What a minibinder needs on the surface of Rhodococcus adenylyl-sulfate kinase

The surface covered here is a strip with two characters. One part is a loop rich in small and greasy residues, flanked by helices; the other is a charged stretch where acidic residues crowd around an arginine. The target is adenylyl-sulfate kinase from Rhodococcus, an enzyme that phosphorylates adenylyl sulfate. The binder is a 63-residue minibinder.

Target sequence: MSTLVVLAGLPATGKTTVAREVASRLQWPYLRLDTIEHRITTAGIVPGTVGYSVLYALAADQLAVGVPVVVDSVSPVAASRDAWRKVASETGAEIVLIEVACSDVDEHRRRVRTRDVGIPGLAVPTWADIQDRDYEPWTSPHHVLDTAGQSVEESVEQVLRWIDVNPVREFSKGTR

Starting binder sequence: MARRLSEGEREEAFRRYARYVRRRAREYGMRATEADIRAAFRIFIALEYPEYLEQFEPYFYPR

Backbone model:
């Protein structure tokens, strides 16, 4: 059984830093929406939702061959979050769905101004762009990682704990 | 089976999606033409709401 770890949330919340470090420590594949969209736009293709379609398919490929995966994407609406649950259910994977937030508004705004996206040539959204996004409240079960006031290490350790909690417990219950 | 959408509902869905595409294009330093927006919308409906393809067909191509 494979695990699908999704770190979702607005830009500059620390999502990418945490996702990359988690994937590196676990030695799991790391898939990033912004990488896909950058290639699409560099080819002169206006972004829509095709990048998500590619990301869902690649994640499903990993899970179908028994390889766990860390996904890094904004996932701003219920439909995109539901799509991740569908990927997990259709591949028989466990899902760890994480909303990464920065509850300190001043810190979040400061991070937006200073953010390095790690992809050469990729435009960086402004604070106004982020405030103008259609970002729906989360209404279904998920984990919340609030990066305000904590180190990258603290955030990574929390994610690793969420990943570790379920598999051994589920086997030991053996309720069949 | 897709329920029948009103013209207002179809126009609203297209307007929302077009606004999203224009914002994303701007974030990438691109300009989205009408044709670009309509192609992106067609792909979106085909992938996510294929049962609505016929109802949205008037929005898929520039005039």
């Amino acid at each position: 059984m494979s695990t699908l770890v999704v770190l979702a949330g607005l830009p500059a919340t620390g999502k990418t830093t945490v996702a990359r470090e988690v994937a590196s420590r676990l030695q799991w594949p790391y898939l990033r929406l912004d990488t896909i969209e950058h290639r699409i736009t560099t080819a002169g293709i206006v972004p829509g939702t095709v990048g998500y379609s590619v990301l869902y398919a690649l994640a499903a490929d990993q899970l179908a061959v028994g390889v766990p995966v860390v996904v890094d994407s904004v996932s701003p609406v219920a439909a995109s979050r539901d799509a991740w649950r569908k990927v997990a259910s259709e591949t028989g994977a466990e899902i760890v769905l994480i909303e990464v937030a920065c509850s300190d508004v001043d810190e979040h705004r400061r991070r937006v101004r200073t953010r390095d996206v790690g992809i050469p040539g990729l435009a960086v959204p402004t604070w106004a762009d982020i405030q103008d996004r259609d970002y729906e409240p989360w209404t279904s079960p998920h984990h919340v990682l609030d990066t305000a006031g904590q180190s990258v290490e603290e955030s990574v350790e929390q994610v690793l704990r969420w990943i570790d909690v379920n598999p051994v417990r589920e086997f030991s219950k053996g309720t069949r | 089976m897709a329920r029948r959408l009103s013209e207002g509902e179809r126009e609203e869905a297209f307007r929302r999606y077009a606004r999203y595409v224009r914002r994303r294009a701007r974030e990438y330093g691109m300009r989205a033409t009408e044709a670009d927006i309509r192609a992106a919308f067609r792909i979106f409906i085909a992938l996510e709401y294929p049962e609505y393809l016929e109802q949205f067909e008037p929005y898929f191509y520039p005039r």

On the target, the loop runs from Gly44 to Thr49, with Glu37 and Thr41 on a helix beside it. The charged stretch includes Asp129, Asp132, Arg133 and Asp134. The binder meets both mainly through its helix 1, helped by the following loop and helix 2.

All structures and binding effects described here are computed predictions; none has been measured. Each candidate is compared with the parent sequence, the best design so far, which changes only when predicted affinity increases.

1. What happens when binder helix 1 takes Y17L + Y28Q and the loop after it takes G29V?
Prediction: predicted affinity decreases sharply, and the parent sequence stays. Tyr17 hydrogen-bonds to the target's Thr49, including its backbone, and Tyr28 hydrogen-bonds to Glu37 while resting on Thr41, Pro47 and Leu122. Gly29 has no steady contact. The new placement is uncertain, but a likely factor is the loss of two aromatic side chains; the three substitutions cannot be separated.

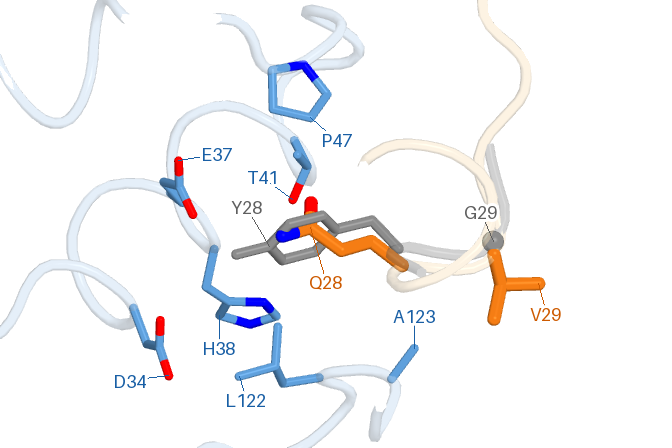
Close-up of Y28Q and G29V laid onto the earlier pose, old side chains gray, new ones orange, and target residues, including Glu37, Thr41 and Pro47, blue. These views use one predicted model apiece and draw its polar contacts as dashes; the text goes by what most predictions agree on, which may be fewer bonds.

2. Asp36 sits on binder helix 2, against the target's Val46. What does D36N alone do?
Prediction: predicted affinity decreases, so Asp36 is kept. The substitution removes a negative charge with almost no change in size. The model does not place the variant reliably, and the parent's one contact, with a greasy valine, does not explain why the charge should matter.

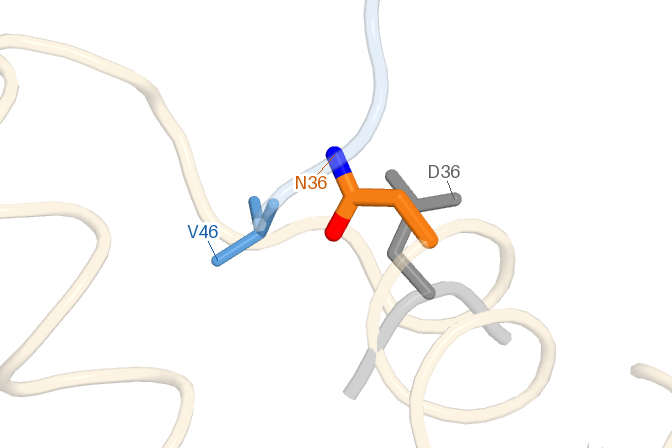
Close-up of D36N beside the target's Val46.

3. How does the design respond to R24E + R31Q, one substitution on helix 1 and one in the loop after it?
Prediction: predicted affinity decreases sharply, and neither is carried forward. Arg24 forms a salt bridge with the target's Glu37 and touches Pro47, though it also lies near Arg133, a like charge. Arg31 only grazes Val46. No trustworthy pose emerges for the variant; a plausible inference is that Glu24 would repel Glu37.

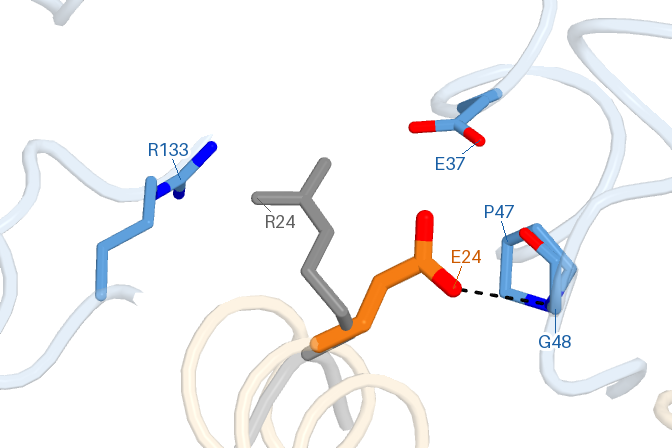
Close-up of R24E with the target's Glu37, Pro47, Gly48 and Arg133.

4. Two conservative swaps come next, R16K on helix 1 and M30I in the following loop. Do they matter?
Prediction: predicted affinity decreases, and the parent sequence is unchanged. Met30 touches the target's Thr41, Gly44, Ile45 and Val46; Ile30 keeps only Thr41 and Val46. Residue 16 goes from a marginal contact with Asp134 to none. Tyr20 also loses Gly48, and Tyr28 loses Pro47. The shorter, branched isoleucine probably fills the loop less well, but R16K may contribute.

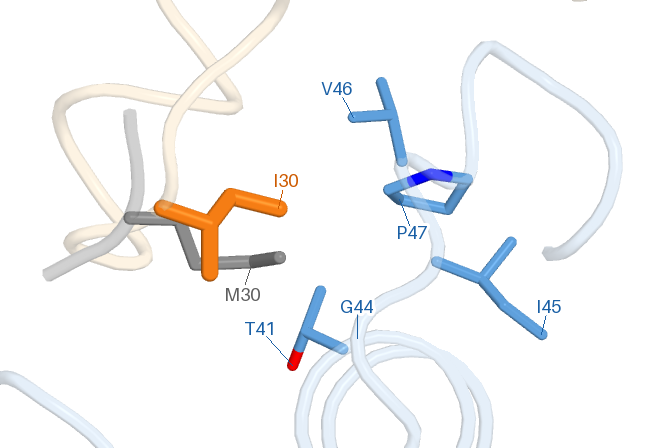
Close-up of M30I with the target's Thr41, Gly44, Ile45, Val46 and Pro47.

5. What if Y17N on helix 1 is paired with D36I on helix 2?
Prediction: predicted affinity decreases sharply, and both are dropped. In the parent, Tyr17 bonds to and covers the target's Thr49, while Asp36 touches Val46. The variant's contacts cannot be read with confidence. Asparagine is polar but much smaller than tyrosine, which may cost coverage of Thr49; the share due to D36I is unknown.

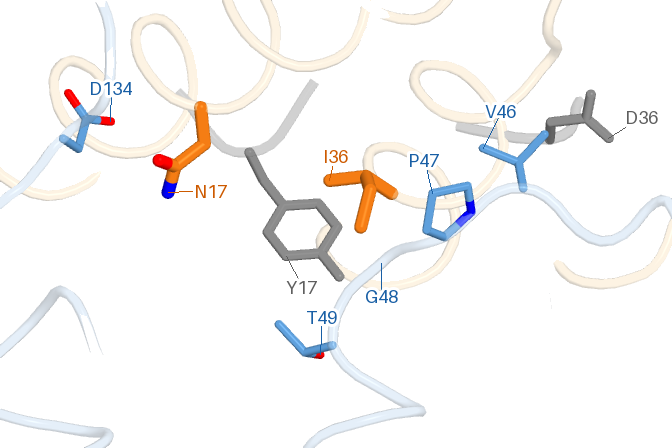
Close-up of Y17N and D36I laid onto the earlier pose, with the target's Val46, Pro47, Gly48, Thr49 and Asp134.

6. Can the interface absorb E27Q + Y28R on helix 1 together with D36M on helix 2?
Prediction: predicted affinity decreases, leaving the parent sequence in place. Glu27 makes a salt bridge with the target's Arg133, despite sitting near the like-charged Asp129. Tyr28 engages Glu37 and its neighbors, and Asp36 touches Val46. The model offers no dependable new contacts. Neutral Gln27 cannot keep the salt bridge, a possible reason among several.

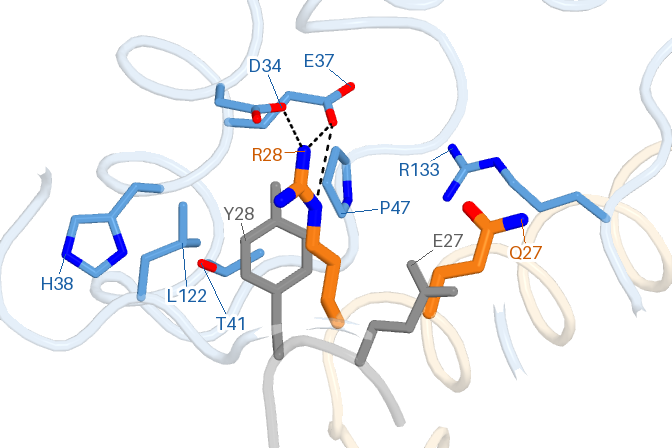
Close-up of E27Q and Y28R with target residues including Glu37, Thr41, Pro47 and Arg133.

7. What is the net effect of R23N + Y28K on helix 1 with I43F on helix 2?
Prediction: predicted affinity stays about level, so the parent sequence is retained. Arg23 gives up its contact with the target's Arg133, and Asn23 merely grazes Asp132. Lys28 keeps Thr41 but loses the rest of tyrosine's contacts, including the hydrogen bond to Glu37. Phe43, however, now covers Val50, which isoleucine hardly reached. The larger aromatic ring may offset some losses.

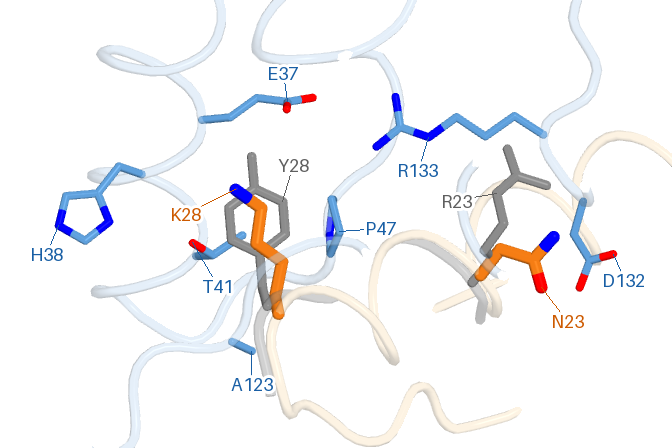
Close-up of R23N and Y28K with target residues including Glu37, Thr41, Asp132 and Arg133.

8. Ala32, in the loop between the helices, touches the target's Val46. Is A32V, a slightly larger greasy side chain, any different?
Prediction: predicted affinity decreases, and alanine stays. Val32 still touches Val46, so the contacts do not explain the result. The extra bulk may fit poorly here, but that is only an inference.

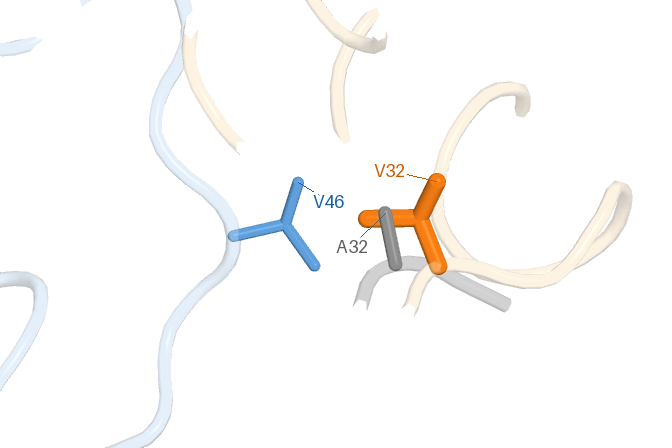
Close-up of A32V with the target's Val46.

9. Now helix 1 carries Y17H + V21Y. How does this candidate fare?
Prediction: predicted affinity decreases, and the parent sequence holds. Tyr17 has its hydrogen bonds and contact at the target's Thr49, whereas Val21 only skims Val46, Pro47 and Gly48. The new side chains have no reliable modelled position. Histidine is smaller than tyrosine and may cover Thr49 less fully, though the bulky Tyr21 could equally be at fault.

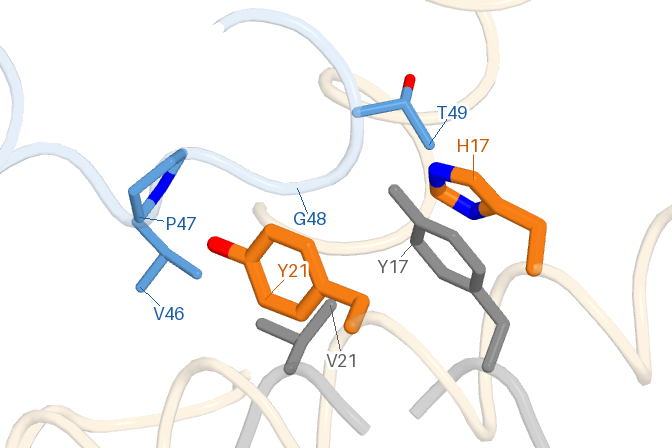
Close-up of Y17H and V21Y with the target's Val46, Pro47, Gly48 and Thr49.

10. Position 24 returns with a single substitution, R24Q. What does a neutral side chain do there?
Prediction: predicted affinity increases, and Gln24 joins the parent sequence. The salt bridge with the target's Glu37 becomes a hydrogen bond, and the side chain adds a hydrogen bond to the backbone of Gly48 while touching both Pro47 and Gly48. Some contacts at Tyr28, Ala32 and Asp36 disappear. A likely benefit is that a neutral residue no longer sits near the like-charged Arg133.

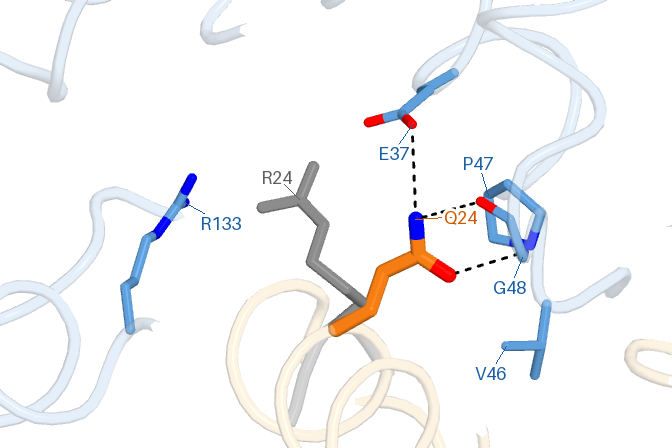
Close-up of R24Q with the target's Glu37, Val46, Pro47, Gly48 and Arg133.

11. With Gln24 in place, what follows from Q24K + Y28H on helix 1 and M30F in the loop?
Prediction: predicted affinity decreases sharply, and none is adopted. Gln24 bonds to the target's Glu37 and the Gly48 backbone, Tyr28 also bonds to Glu37, and Met30 covers Thr41 through Val46. The replacement contacts remain unresolved. Lys24 restores a positive charge near Arg133, one possible cost, but the three effects are tangled.

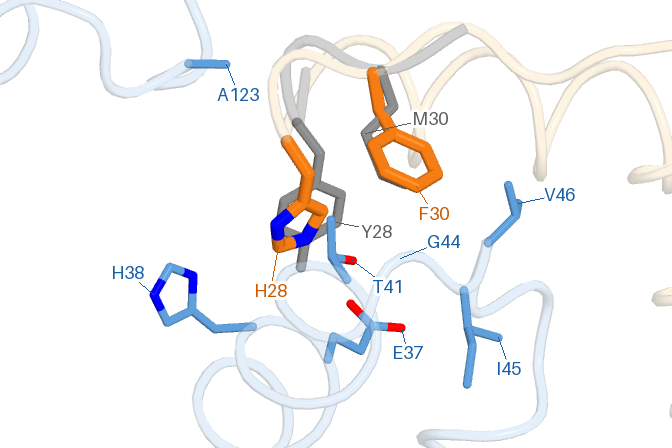
Close-up of Y28H and M30F with target residues including Glu37, Thr41, Gly44, Ile45 and Val46.

12. Does R31H, in the loop after helix 1, change anything?
Prediction: predicted affinity is essentially unchanged, and arginine stays. Arg31 scarcely meets the target's Val46, and His31 has no steady contact at all. With so little to lose, a small effect is unsurprising.

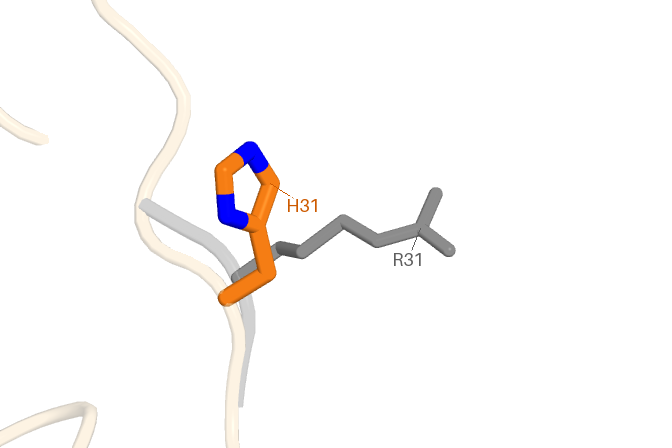
Close-up of R31H, with no target residue near enough to be drawn.

13. What do two aromatic rings on helix 1, R23Y + E27Y, bring to the charged stretch?
Prediction: predicted affinity barely moves, so the parent sequence is not replaced. Tyr23 touches the target's Asp129 and hydrogen-bonds to Arg133, where arginine had faced a like charge. Tyr27 gives up the Arg133 salt bridge but hydrogen-bonds to Asp34 and Arg115. Meanwhile Tyr17 loses Thr49. Gains and losses may roughly cancel.

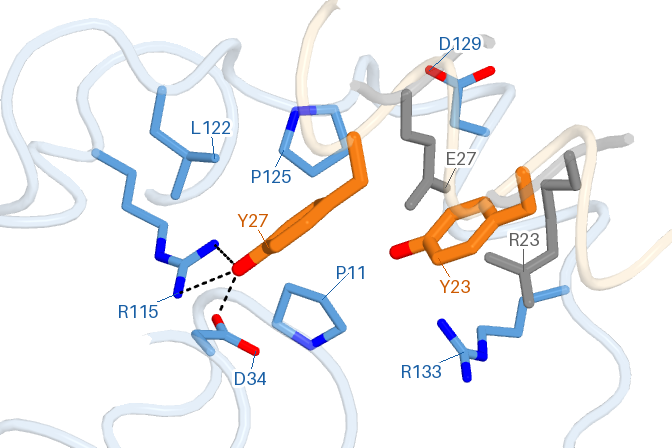
Close-up of R23Y and E27Y with target residues including Asp34, Arg115, Asp129 and Arg133.

14. And G8A, near the start of helix 1 and away from the target?
Prediction: predicted affinity remains about the same, and glycine is kept. Neither residue has a steady contact. Elsewhere, Ala25 gains the target's Val46 and Tyr17 loses a hydrogen bond to Thr49, shifts without a clear net effect.

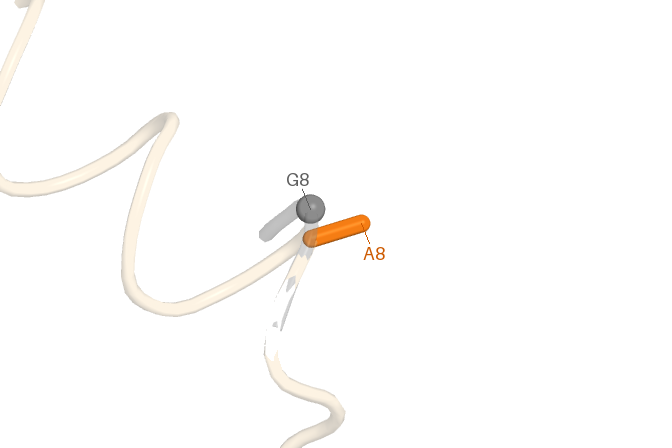
Close-up of G8A, with no target residue near enough to be drawn.

15. What happens with A40T on helix 2 and Y49H in the loop beyond it?
Prediction: predicted affinity increases, and both substitutions enter the parent sequence. Thr40 now rests on the target's Gly48, which alanine only brushed. His49 loses tyrosine's faint contact with Ala79. Asp36 regains Val46, yet Tyr17 loses its contacts with Thr49. The larger side chain at 40 may help, but the pair was not separated.

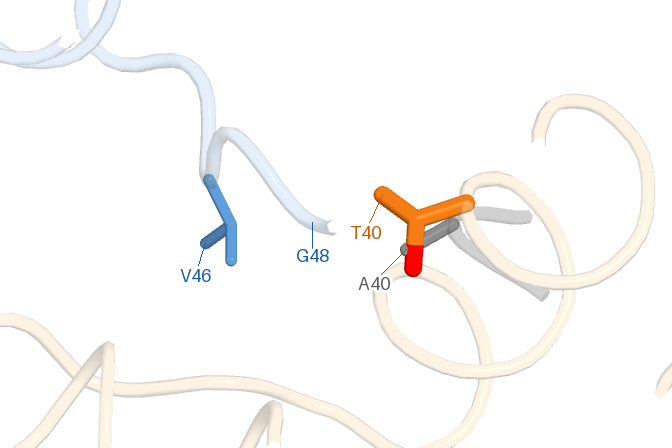
Close-up of A40T with the target's Val46 and Gly48.

16. Helix 1 next takes R23K + E27R. How does the charged stretch respond?
Prediction: predicted affinity shows no real change, and the parent sequence remains. Lys23 forms salt bridges with the target's Asp132 and Asp134 and a hydrogen bond to the Asp132 backbone. Arg27, however, trades a salt bridge with Arg133 for a like charge beside it. That repulsion may offset the gain at 23.

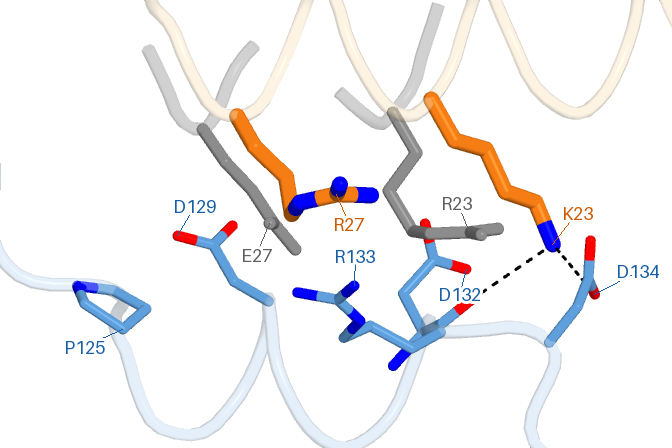
Close-up of R23K and E27R with the target's Pro125, Asp129, Asp132, Arg133 and Asp134.

17. What if R23K is combined instead with T40L and A46E on helix 2?
Prediction: predicted affinity increases greatly, and all three substitutions are carried forward. Lys23 again reaches the target's Asp132 and Asp134. Leu40 spreads over Val46, Pro47 and Gly48, where threonine touched only Gly48. Glu46, like alanine, has no steady contact. Tyr17 also recovers Thr49. Added greasy contact and better-paired charge probably both help, but their shares are unknown.

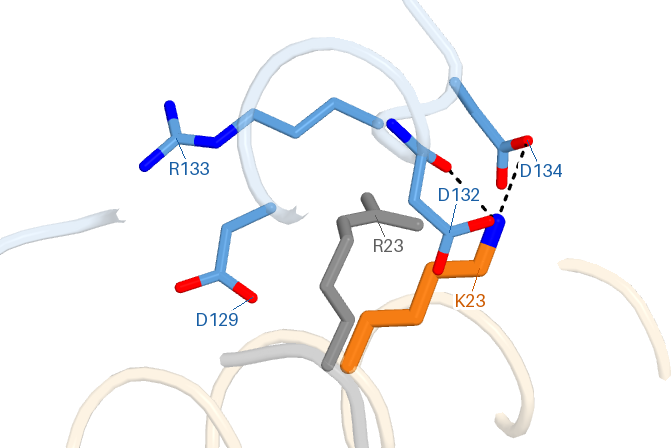
Close-up of R23K with the target's Asp129, Asp132, Arg133 and Asp134.

18. Finally for position 23, what does K23R do alongside R31E in the loop?
Prediction: predicted affinity decreases, and the parent sequence stands. Arg23 loses lysine's salt bridges and backbone hydrogen bond and finds no steady replacement. Glu31, like arginine, only grazes the target's Val46. Losing the acidic partners at 23 is a plausible cause, though R31E is not ruled out.

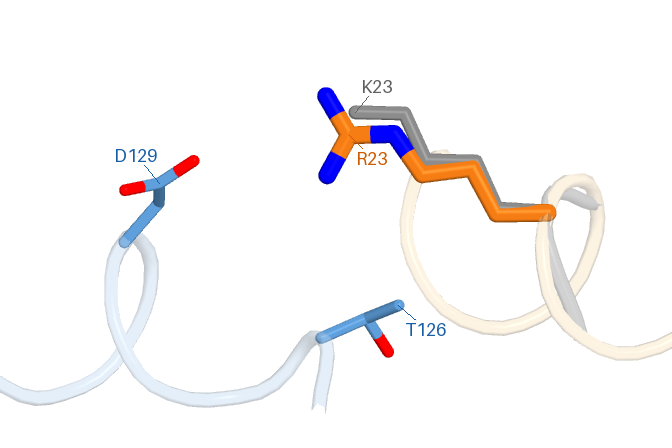
Close-up of K23R, the old binder laid onto the new pose, with the target's Thr126 and Asp129.

The best design overall is therefore the one from candidate 17, carrying R23K + R24Q + A40L + A46E + Y49H relative to the start. Its predicted affinity is far higher than the starting design's.

Final binder sequence: MARRLSEGEREEAFRRYARYVRKQAREYGMRATEADIRALFRIFIELEHPEYLEQFEPYFYPR

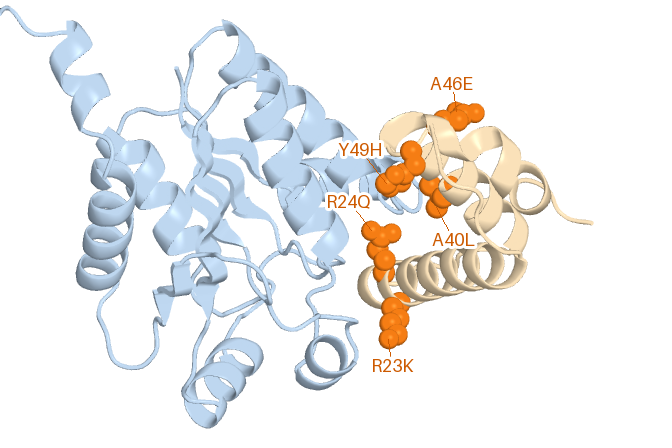
The whole final complex, target pale blue and binder pale orange, with side chains that differ from the start shown as orange spheres.

What does this target want from a binder? Against the loop from Val46 to Gly48, the predictions favor a neutral, hydrogen-bonding side chain at binder position 24. R24Q earns that lesson alone; glutamate and lysine there appear only in weaker combinations. Position 40 seems to suit a larger greasy residue such as leucine, although its gains came in company. At 32, alanine is favored over valine.

Facing Asp132 and Asp134, lysine at 23 looks best, with support only from combinations. At 27, glutamate can pair with Arg133, but tyrosine and arginine were tolerated alongside changes at 23, so it is a preference rather than a rule.

Tyrosine at 17 is the safer choice at Thr49: leucine, asparagine and histidine all sat in weaker candidates, never alone. Tyrosine at 28 is favored more loosely, since lysine held level in one combination. Methionine at 30 is worth keeping, as isoleucine and phenylalanine appeared only in declines. Aspartate at 36 should also stay; D36N alone lowers predicted affinity, for reasons the contacts leave open.

The main things to avoid are a charge at 24, extra bulk at 32 and trimming the tyrosine at 17.